The target is a carrier domain-containing protein from Candidatus Thioglobus autotrophicus, and the sequence used here may represent only one of its domains. The site is a largely helical surface, bordered by loop residues that include the N-terminus.

Target sequence: MKPNTVDAMHDLIKEIQKTLPMDKIKADFCSDTCSGCSLKLITFLSTEIEHWQFQLNQGIIPNFSDLNKLAKMAKKIQAVLLKNHLI

The binder is a nanobody with this starting sequence: QVQLQESGGGLVQAGGSLRLSCAASGTTFSIYNLGWYRQAPGKERELVAGIDTSGGTDYADSVKSRFTISRDNAKNTVYLQMNSLKPEDTAVYYCAAWKYGPFYTEYWGQGTQVTVSS

The two are predicted to dock like this:
């Protein structure tokens, strides 16, 4: 019996995008002299989110490991941005 | 102050069984996803079994059909029944509780050693 991980992944992605508005952050980095490392981290997270959005649209069912990896990645990136005063 | 405390680990012969327990204090498990991770020497920590707030379960392929996770919200406890144990199951087992919103939150136990002898 499988958990409702599809809804959980949709909710997780929505919460990440609310907490880290990546389109606005990427636009700011492109217009400023910013750290390439921070831009690469945001771009990587954005790509992972788009990958999961595509997989969900294809009917792929994530497992707990998939959810936890994405959630931990987002939390670590948020912590780096906060430490570097970028958000 | 949230604390997770594992019990039930130890030495067991291959083919045997163990039941791990993890009790929480300082919070209620009912709002958390719960799980058991394990880490063998030289290996990455891996999720072995998870159970969501509605009782939905998922297992690593290596333990499917041999291990059963369950939760008892009234006792604030999560269990891992481990049957048909193999030497490959030897690891430190960690209890975990997590939720995704409003932001990712996780708690970990201290770990309990499980050693399966041949």
């Amino acid at each position: 019996m499988k958990p409702n991980t599809v809804d959980a992944m949709h909710d997780l992605i929505k919460e990440i995008q609310k907490t880290l508005p990546m389109d606005k952050i990427k636009a700011d980095f492109c217009s400023d002299t910013c750290s390439g490392c921070s831009l690469k981290l945001i771009t990587f997270l954005s790509t992972e989110i788009e990958h999961w959005q595509f997989q969900l649209n294809q009917g792929i069912i994530p497992n707990f490991s998939d959810l936890n990896k994405l959630a931990k990645m987002a939390k670590k990136i948020q912590a780096v941005l906060l430490k570097n005063h970028l958000i | 102050q949230v604390q997770l405390q594992e019990s039930g680990g130890g030495l067991v012969q291959a083919g045997g069984s163990l039941r791990l327990s993890c009790a929480a204090s300082g919070t209620t498990f009912s709002i958390y996803n719960l799980g058991w991770y394990r880490q063998a020497p030289g290996k990455e920590r891996e999720l072995v079994a998870g159970i969501d707030t509605s009782g939905g379960t998922d297992y690593a392929d290596s333990v499917k059909s041999r291990f059963t996770i369950s939760r008892d919200n009234a006792k604030n406890t999560v269990y891992l029944q481990m049957n048909s144990l193999k030497p490959e199951d030897t690891a430190v087992y960690y209890c975990a509780a997590w939720k995704y919103g409003p932001f990712y939150t996780e708690y970990w136990g201290q770990g309990t050693q499980v050693t399966v002898s041949s």

In the starting complex, binder residues L47, D52, D58 and W98 gather around target F64, while binder Y37, W98 and Y100 form hydrogen bonds with target N68. Binder D58 and E106 make salt bridges with target K2 and K72, respectively. All structures and all changes in binding described here come from computation, not measurement. Each variant is compared with the parent sequence, meaning the best design up to that point.

## Positions 54 and 58

The first variant changes S to R at position 54 and D to E at position 58, both in CDR2, and is predicted to bind better. Whereas S54 has no stable partner, R54 lies against target N4, hydrogen-bonds to it and forms a salt bridge with target D7. E58 gives up the salt bridge to target K2 but keeps contact with F64, adding packing against N63 and a hydrogen bond to the F64 backbone. Elsewhere, binder D52 shifts from target P3 to N4, and binder Y37 loses its bond to target N68. The longer side chains probably reach this edge of the site more easily, though neither can be credited alone. Both are carried forward.

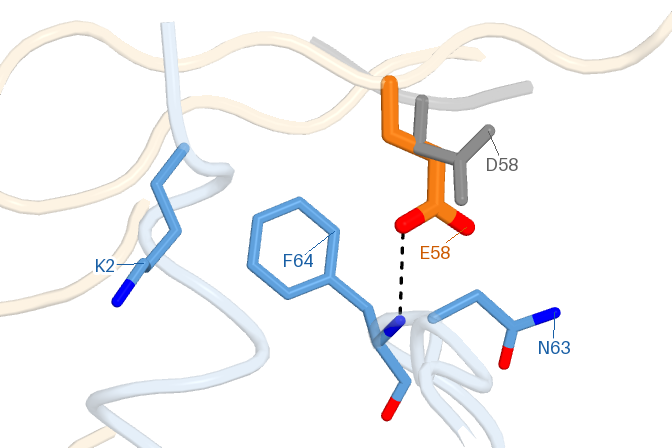
D to E at position 58, with the old side chain in gray, the new one in orange, and target K2, N63 and F64 in blue. Throughout, dashed lines are the polar contacts of just the one model drawn; the text goes by what most predictions agree on, which may be fewer bonds.

## Position 100

Changing Y to F at position 100, in CDR3, is predicted to impair binding. The ring still rests on target L67 and A71 and now meets L12, but it loses its packing and hydrogen bond with N68. Binder Y37 regains a bond to N68, apparently without compensating. This suggests that the tyrosine hydroxyl is useful, and Y100 stays.

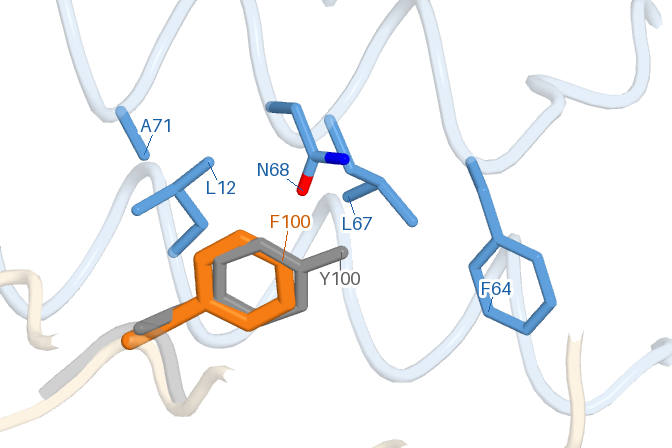
Y to F at position 100, beside target L12, F64, L67, N68 and A71.

## Positions 54 and 58 revisited

With R to D at position 54 and E to D at position 58, the nanobody is much less likely to bind, by the model. No reliable complex emerges, so only the parent's contacts can guide interpretation. An aspartate at 54 would put negative charge near target D7, and the shorter acid at 58 may no longer reach the target F64 backbone. Neither substitution is kept.

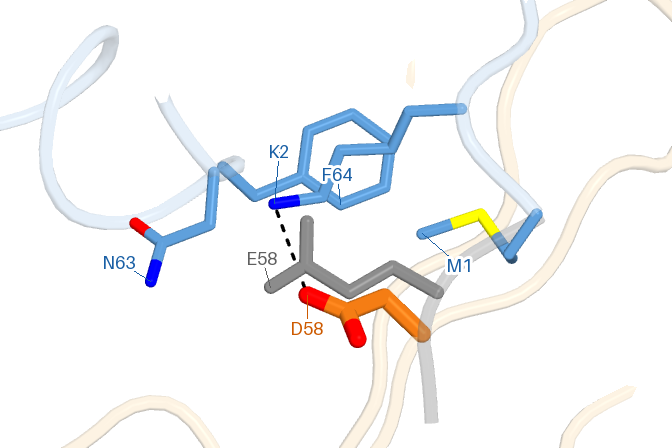
E to D at position 58, near target M1, K2, N63 and F64.

## Positions 100 and 103

Two CDR3 substitutions, Y to Q at position 100 and F to H at position 103, are expected to hurt binding severely. The variant cannot be placed on the target with confidence. Glutamine can form hydrogen bonds but lacks the ring that covers target L67 and A71. F103 only grazes target Q78 in this parent, making position 100 the likelier cause, although the effects are not separated. The parent sequence stands.

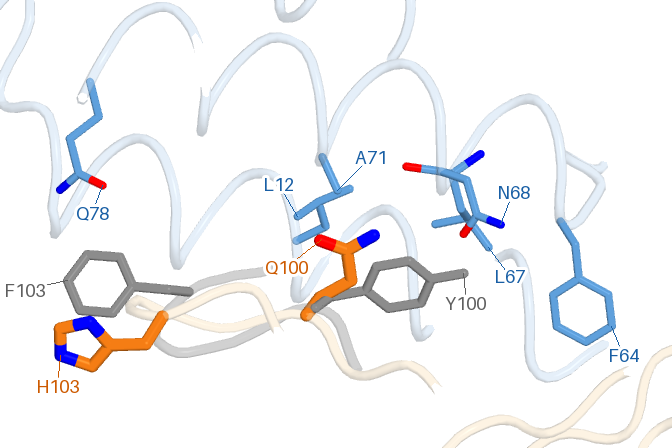
Y to Q at position 100 and F to H at position 103, laid onto the parent's pose near target L67, N68, A71 and Q78.

## Positions 54 and 104

A variant combining R to Y at position 54 with Y to G at position 104, in CDR3, is predicted to bind far worse. Its binding geometry is uncertain. Tyrosine cannot reproduce the salt bridge to target D7, and glycine removes the ring lying across target A71, K72 and K75. Either loss could be responsible, and the variant is discarded.

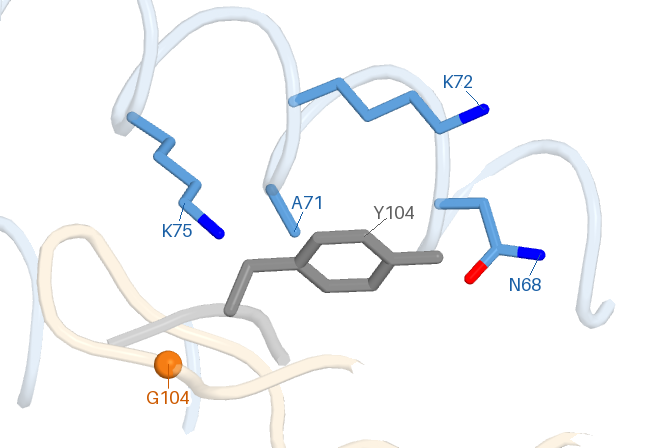
Y to G at position 104, with target N68, A71, K72 and K75.

## Positions 31 and 99

Substituting I to L at position 31, in CDR1, and K to R at position 99, in CDR3, is predicted to improve binding. Neither position holds a lasting contact with the target before or after, and binder D52 loses a hydrogen bond to target N4. The contacts do not explain the gain. Both substitutions enter the parent sequence.

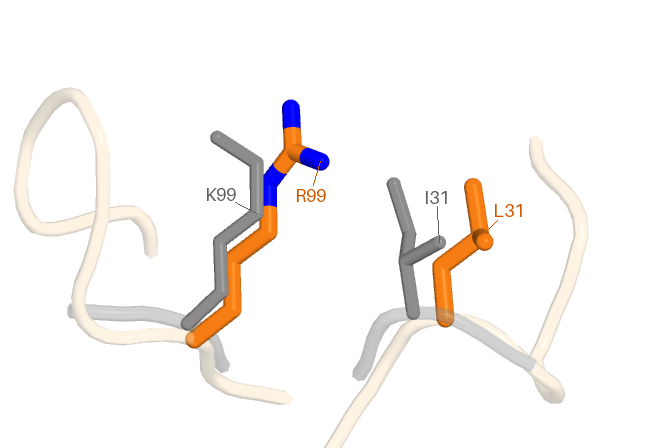
I to L at position 31 and K to R at position 99, with no target residue close enough to draw.

## Positions 56 and 100

Pairing G to Y at position 56, in CDR2, with Y to Q at position 100 is predicted to impair binding greatly. The model finds no convincing arrangement for the complex. G56 skims target M1, K2, P3 and F64, where a tyrosine might be crowded, and Q100 again removes the ring beside target L67 and N68. The pair is dropped.

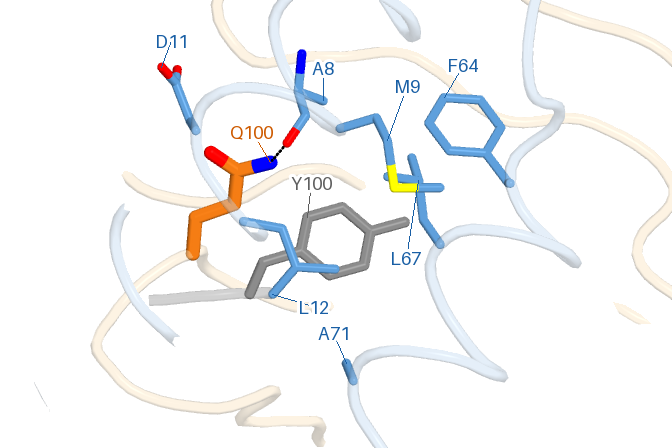
Y to Q at position 100, among target residues including L12, F64, L67 and A71.

## Position 102

The single CDR3 substitution P to N at position 102 is expected to help binding. Both residues make only glancing contact with target E15, so no new interaction accounts for the result. Releasing proline's backbone constraint may let the loop settle more comfortably. N102 is carried forward.

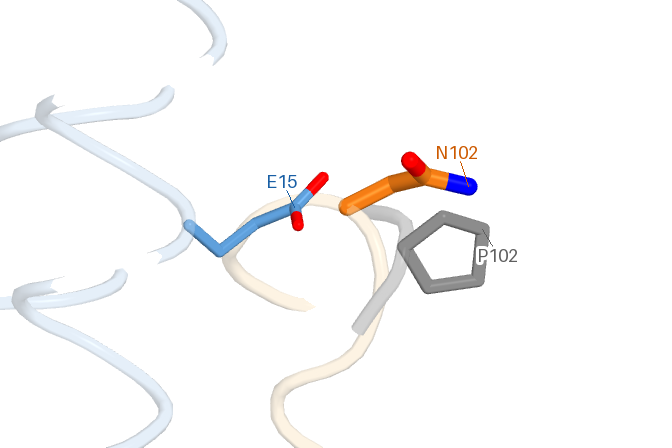
P to N at position 102, next to target E15.

## Positions 33 and 50

By the model, N to P at position 33, in CDR1, together with G to W at position 50, in CDR2, makes binding far less likely. In the parent, N33 rests against target F64 and G50 lies just within reach of it; the variant has no dependable bound structure. Tryptophan may fill the space that F64 needs, while proline could distort the neighbouring backbone. Both are set aside.

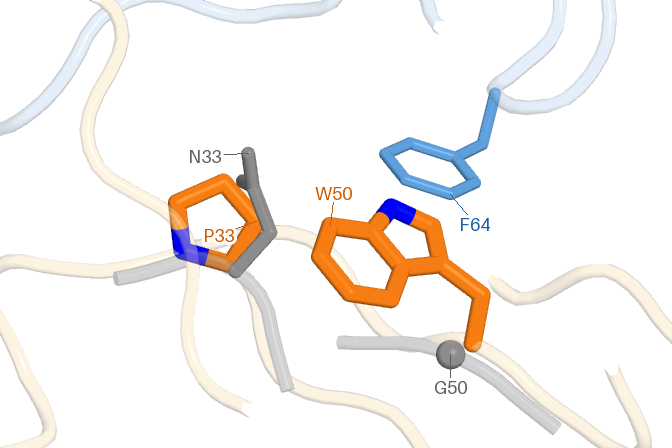
G to W at position 50 and N to P at position 33, around target F64.

## Position 100 revisited

On its own, Y to P at position 100 is expected to hurt binding greatly. The parent's tyrosine contacts target A8, L67, N68 and A71 and hydrogen-bonds to N68. Proline offers neither an aromatic surface nor a hydroxyl and may also bend CDR3, although the predicted complex is too uncertain to show this. Tyrosine is retained.

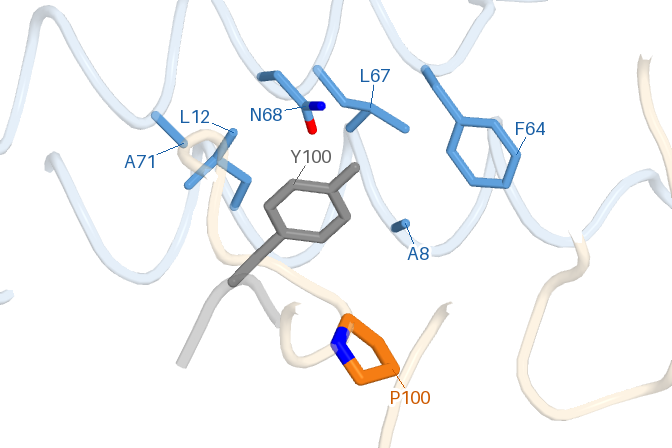
Y to P at position 100, superimposed on the parent's pose near target A8, L67, N68 and A71.

## Positions 54 and 102

The variant with R to F at position 54 and N to M at position 102 is predicted to bind much worse. It adopts no well-defined position on the target. Phenylalanine cannot make arginine's polar interactions with target N4 and D7, which is a plausible cause. However, position 102 has already mattered despite scarcely meeting target E15, so methionine may contribute. The parent sequence is unchanged.

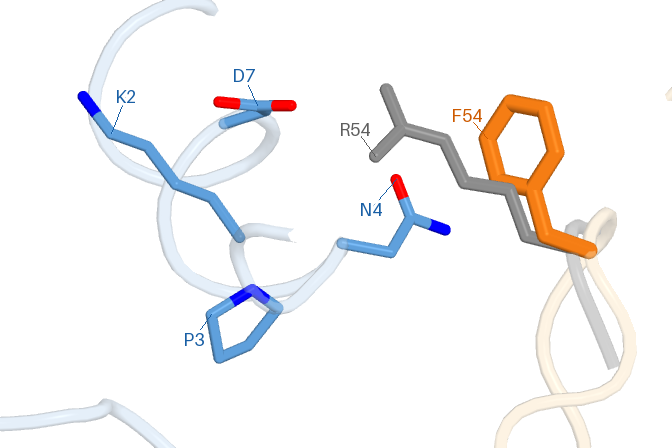
R to F at position 54, laid onto the parent's pose beside target K2, P3, N4 and D7.

## Position 104

Changing Y to E at position 104 is predicted to impair binding severely. Tyrosine lies against target N68, A71 and K72, whereas glutamate finds no steady partner despite the nearby lysines. Binder E106 gains a salt bridge to target K72, but this does not offset the change. The position appears to need broad packing more than complementary charge, and Y104 remains.

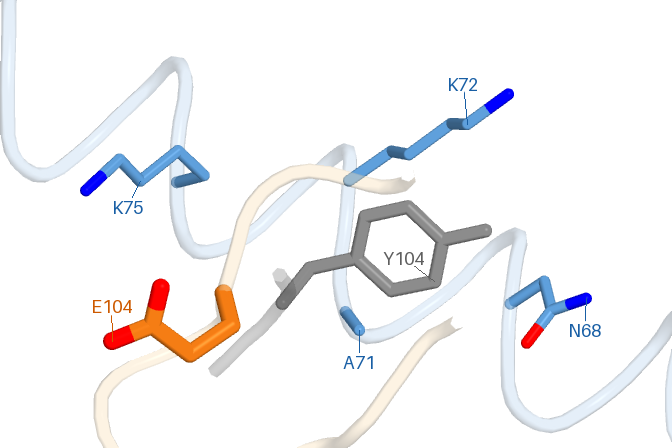
Y to E at position 104, facing target N68, A71, K72 and K75.

## Positions 53 and 98

With T to S at position 53, in CDR2, and W to Q at position 98, in CDR3, binding is much less likely, by the model. The variant's contacts cannot be assigned reliably. In the parent, T53 hydrogen-bonds to target N4, while W98 both abuts target F64 and bonds to N68. Since serine preserves a hydroxyl, losing the large indole ring seems the more probable cause. Neither substitution is adopted.

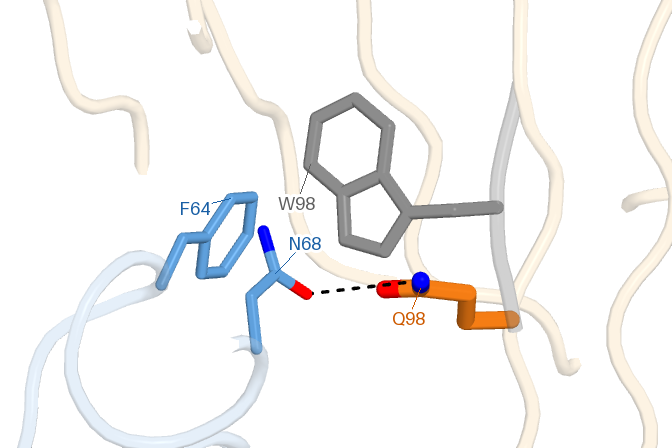
W to Q at position 98, with target F64 and N68.

## Positions 52 and 98

Combining D to A at position 52, in CDR2, with W to F at position 98 is expected to hurt binding. Alanine only brushes target N4 and F64, against which the aspartate sits closely. F98 packs against target F64 and N68 but has no indole NH to donate a hydrogen bond. The loss is milder than in the variant containing Q98, consistent with an aromatic ring doing part of tryptophan's job, although the accompanying substitutions differ. D52 and W98 stay.

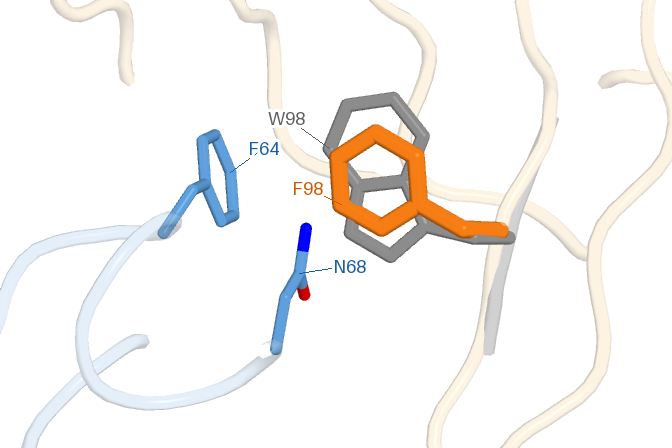
W to F at position 98, beside target F64 and N68.

## Positions 52 and 100

A nanobody carrying D to G at position 52 and Y to M at position 100 is predicted to bind far worse. No trustworthy complex is obtained. Glycine removes the side chain that meets target N4 and F64, and methionine, though hydrophobic, lacks tyrosine's flat ring and its hydroxyl for target N68. Both losses may contribute, and the parent sequence is kept.

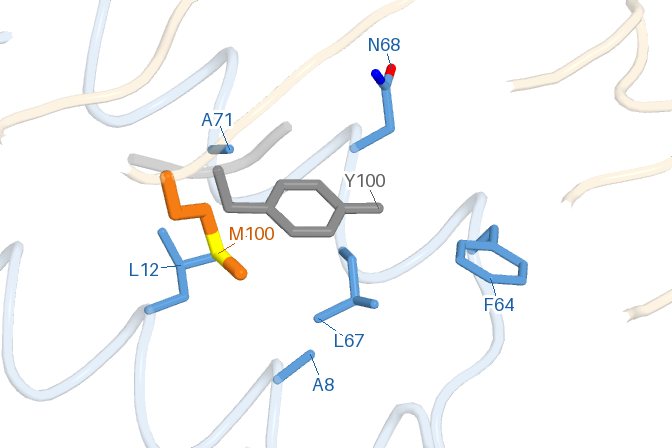
Y to M at position 100, near target A8, L12, F64, L67, N68 and A71.

## Positions 52 and 53

The adjacent substitutions D to Y at position 52 and T to I at position 53 are predicted to impair binding sharply. Y52 keeps contact with target N4 and F64 and extends to T5, while I53 loses the hydrogen bond to N4 and hardly reaches it. Small polar side chains may suit this polar edge better than added bulk. The variant is not taken forward.

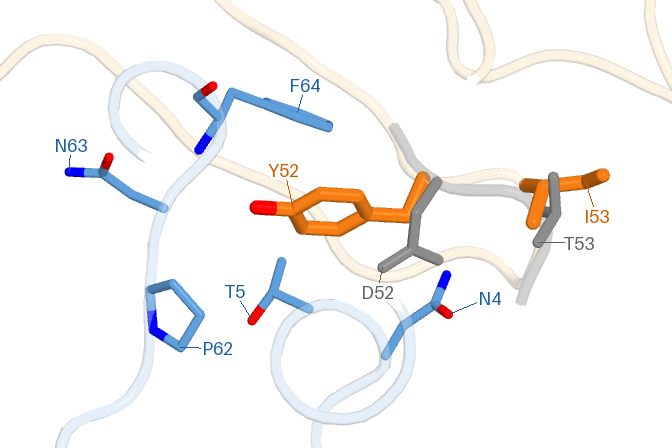
D to Y at position 52 and T to I at position 53, with target N4, T5, P62, N63 and F64.

## Positions 101 and 103

Within CDR3, G to S at position 101 and F to L at position 103 are together predicted to improve binding. Position 101 has no persistent target contact in either form. F103, peripheral in an earlier parent, now lies against target I16, T19, L20, A74, K75 and Q78. Leucine covers much the same patch, exchanging L20 for E15, while binder N33 loses its packing against target F64. Leucine may fit better between the helices, or serine may steady the loop; the contacts do not settle the question. Both join the parent sequence.

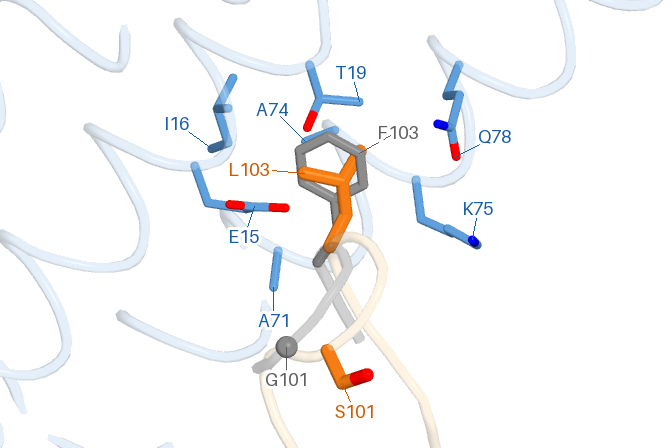
F to L at position 103 and G to S at position 101, near target E15, I16, T19, A74, K75 and Q78.

## Positions 56 and 103

The variant with G to F at position 56 and L to Y at position 103 is predicted to bind worse. F56 meets target P3, and Y103 occupies the helical patch with a hydrogen bond to target T19. Other gains include a salt bridge from binder R54 to target D7, which the current parent lacks. However, the backbone hydrogen bond between binder T57 and target M1 disappears, as does the packing of binder D52 against target P3 and binder W98 against target N68. The larger rings may gain contacts by displacing their neighbours. Neither is retained.

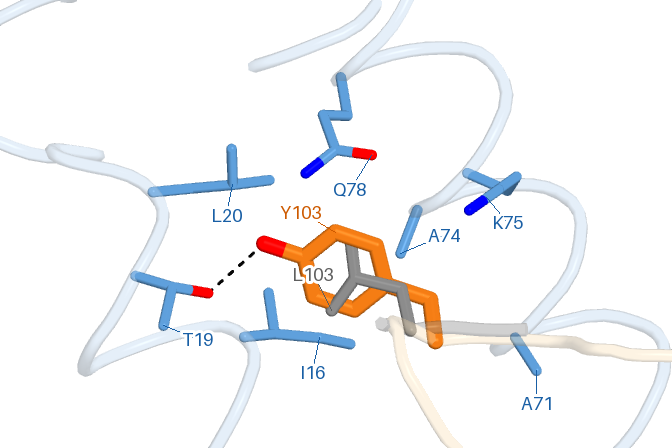
L to Y at position 103, among target I16, T19, L20, A74, K75 and Q78.

## The resulting design and the target's preferences

The best design overall is the variant that introduces S101 and L103, which also inherits L31, R54, E58, R99 and N102. It is predicted to bind far better than the starting nanobody, and its interface is modelled with confidence.

Final sequence: QVQLQESGGGLVQAGGSLRLSCAASGTTFSLYNLGWYRQAPGKERELVAGIDTRGGTEYADSVKSRFTISRDNAKNTVYLQMNSLKPEDTAVYYCAAWRYSNLYTEYWGQGTQVTVSS

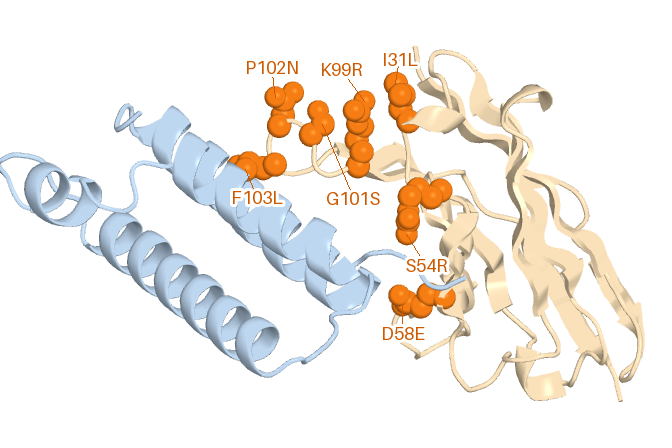
The whole final complex, with the target in pale blue, the binder in pale orange and the side chains that differ from the start as orange spheres.

The predictions favor an aromatic core in CDR3. Binder W98 and Y100 combine packing around target F64, L67 and A71 with hydrogen bonds to N68, so rings that also carry a donor suit these positions. Binder Y104 supplies a broad surface against target A71 and K72, and binder E106 pairs with K72. On the patch around target I16, T19 and A74, leucine is favored at binder position 103, at least alongside S101, and asparagine is preferred to proline at 102.

In CDR2, the predictions favor polar side chains: small ones at 52 and 53 near target N4, and glutamate at 58 to reach the target F64 backbone. Arginine at 54 is favored together with E58, although its salt bridge to target D7 does not persist in the final model. The changes to avoid, by these predictions, are removing the rings at 98, 100 or 104 and dropping the hydroxyl at 100. Bulky residues at 50, 52 or 56 and proline at 33 also look unfavorable, with less certainty because each appears only alongside another substitution.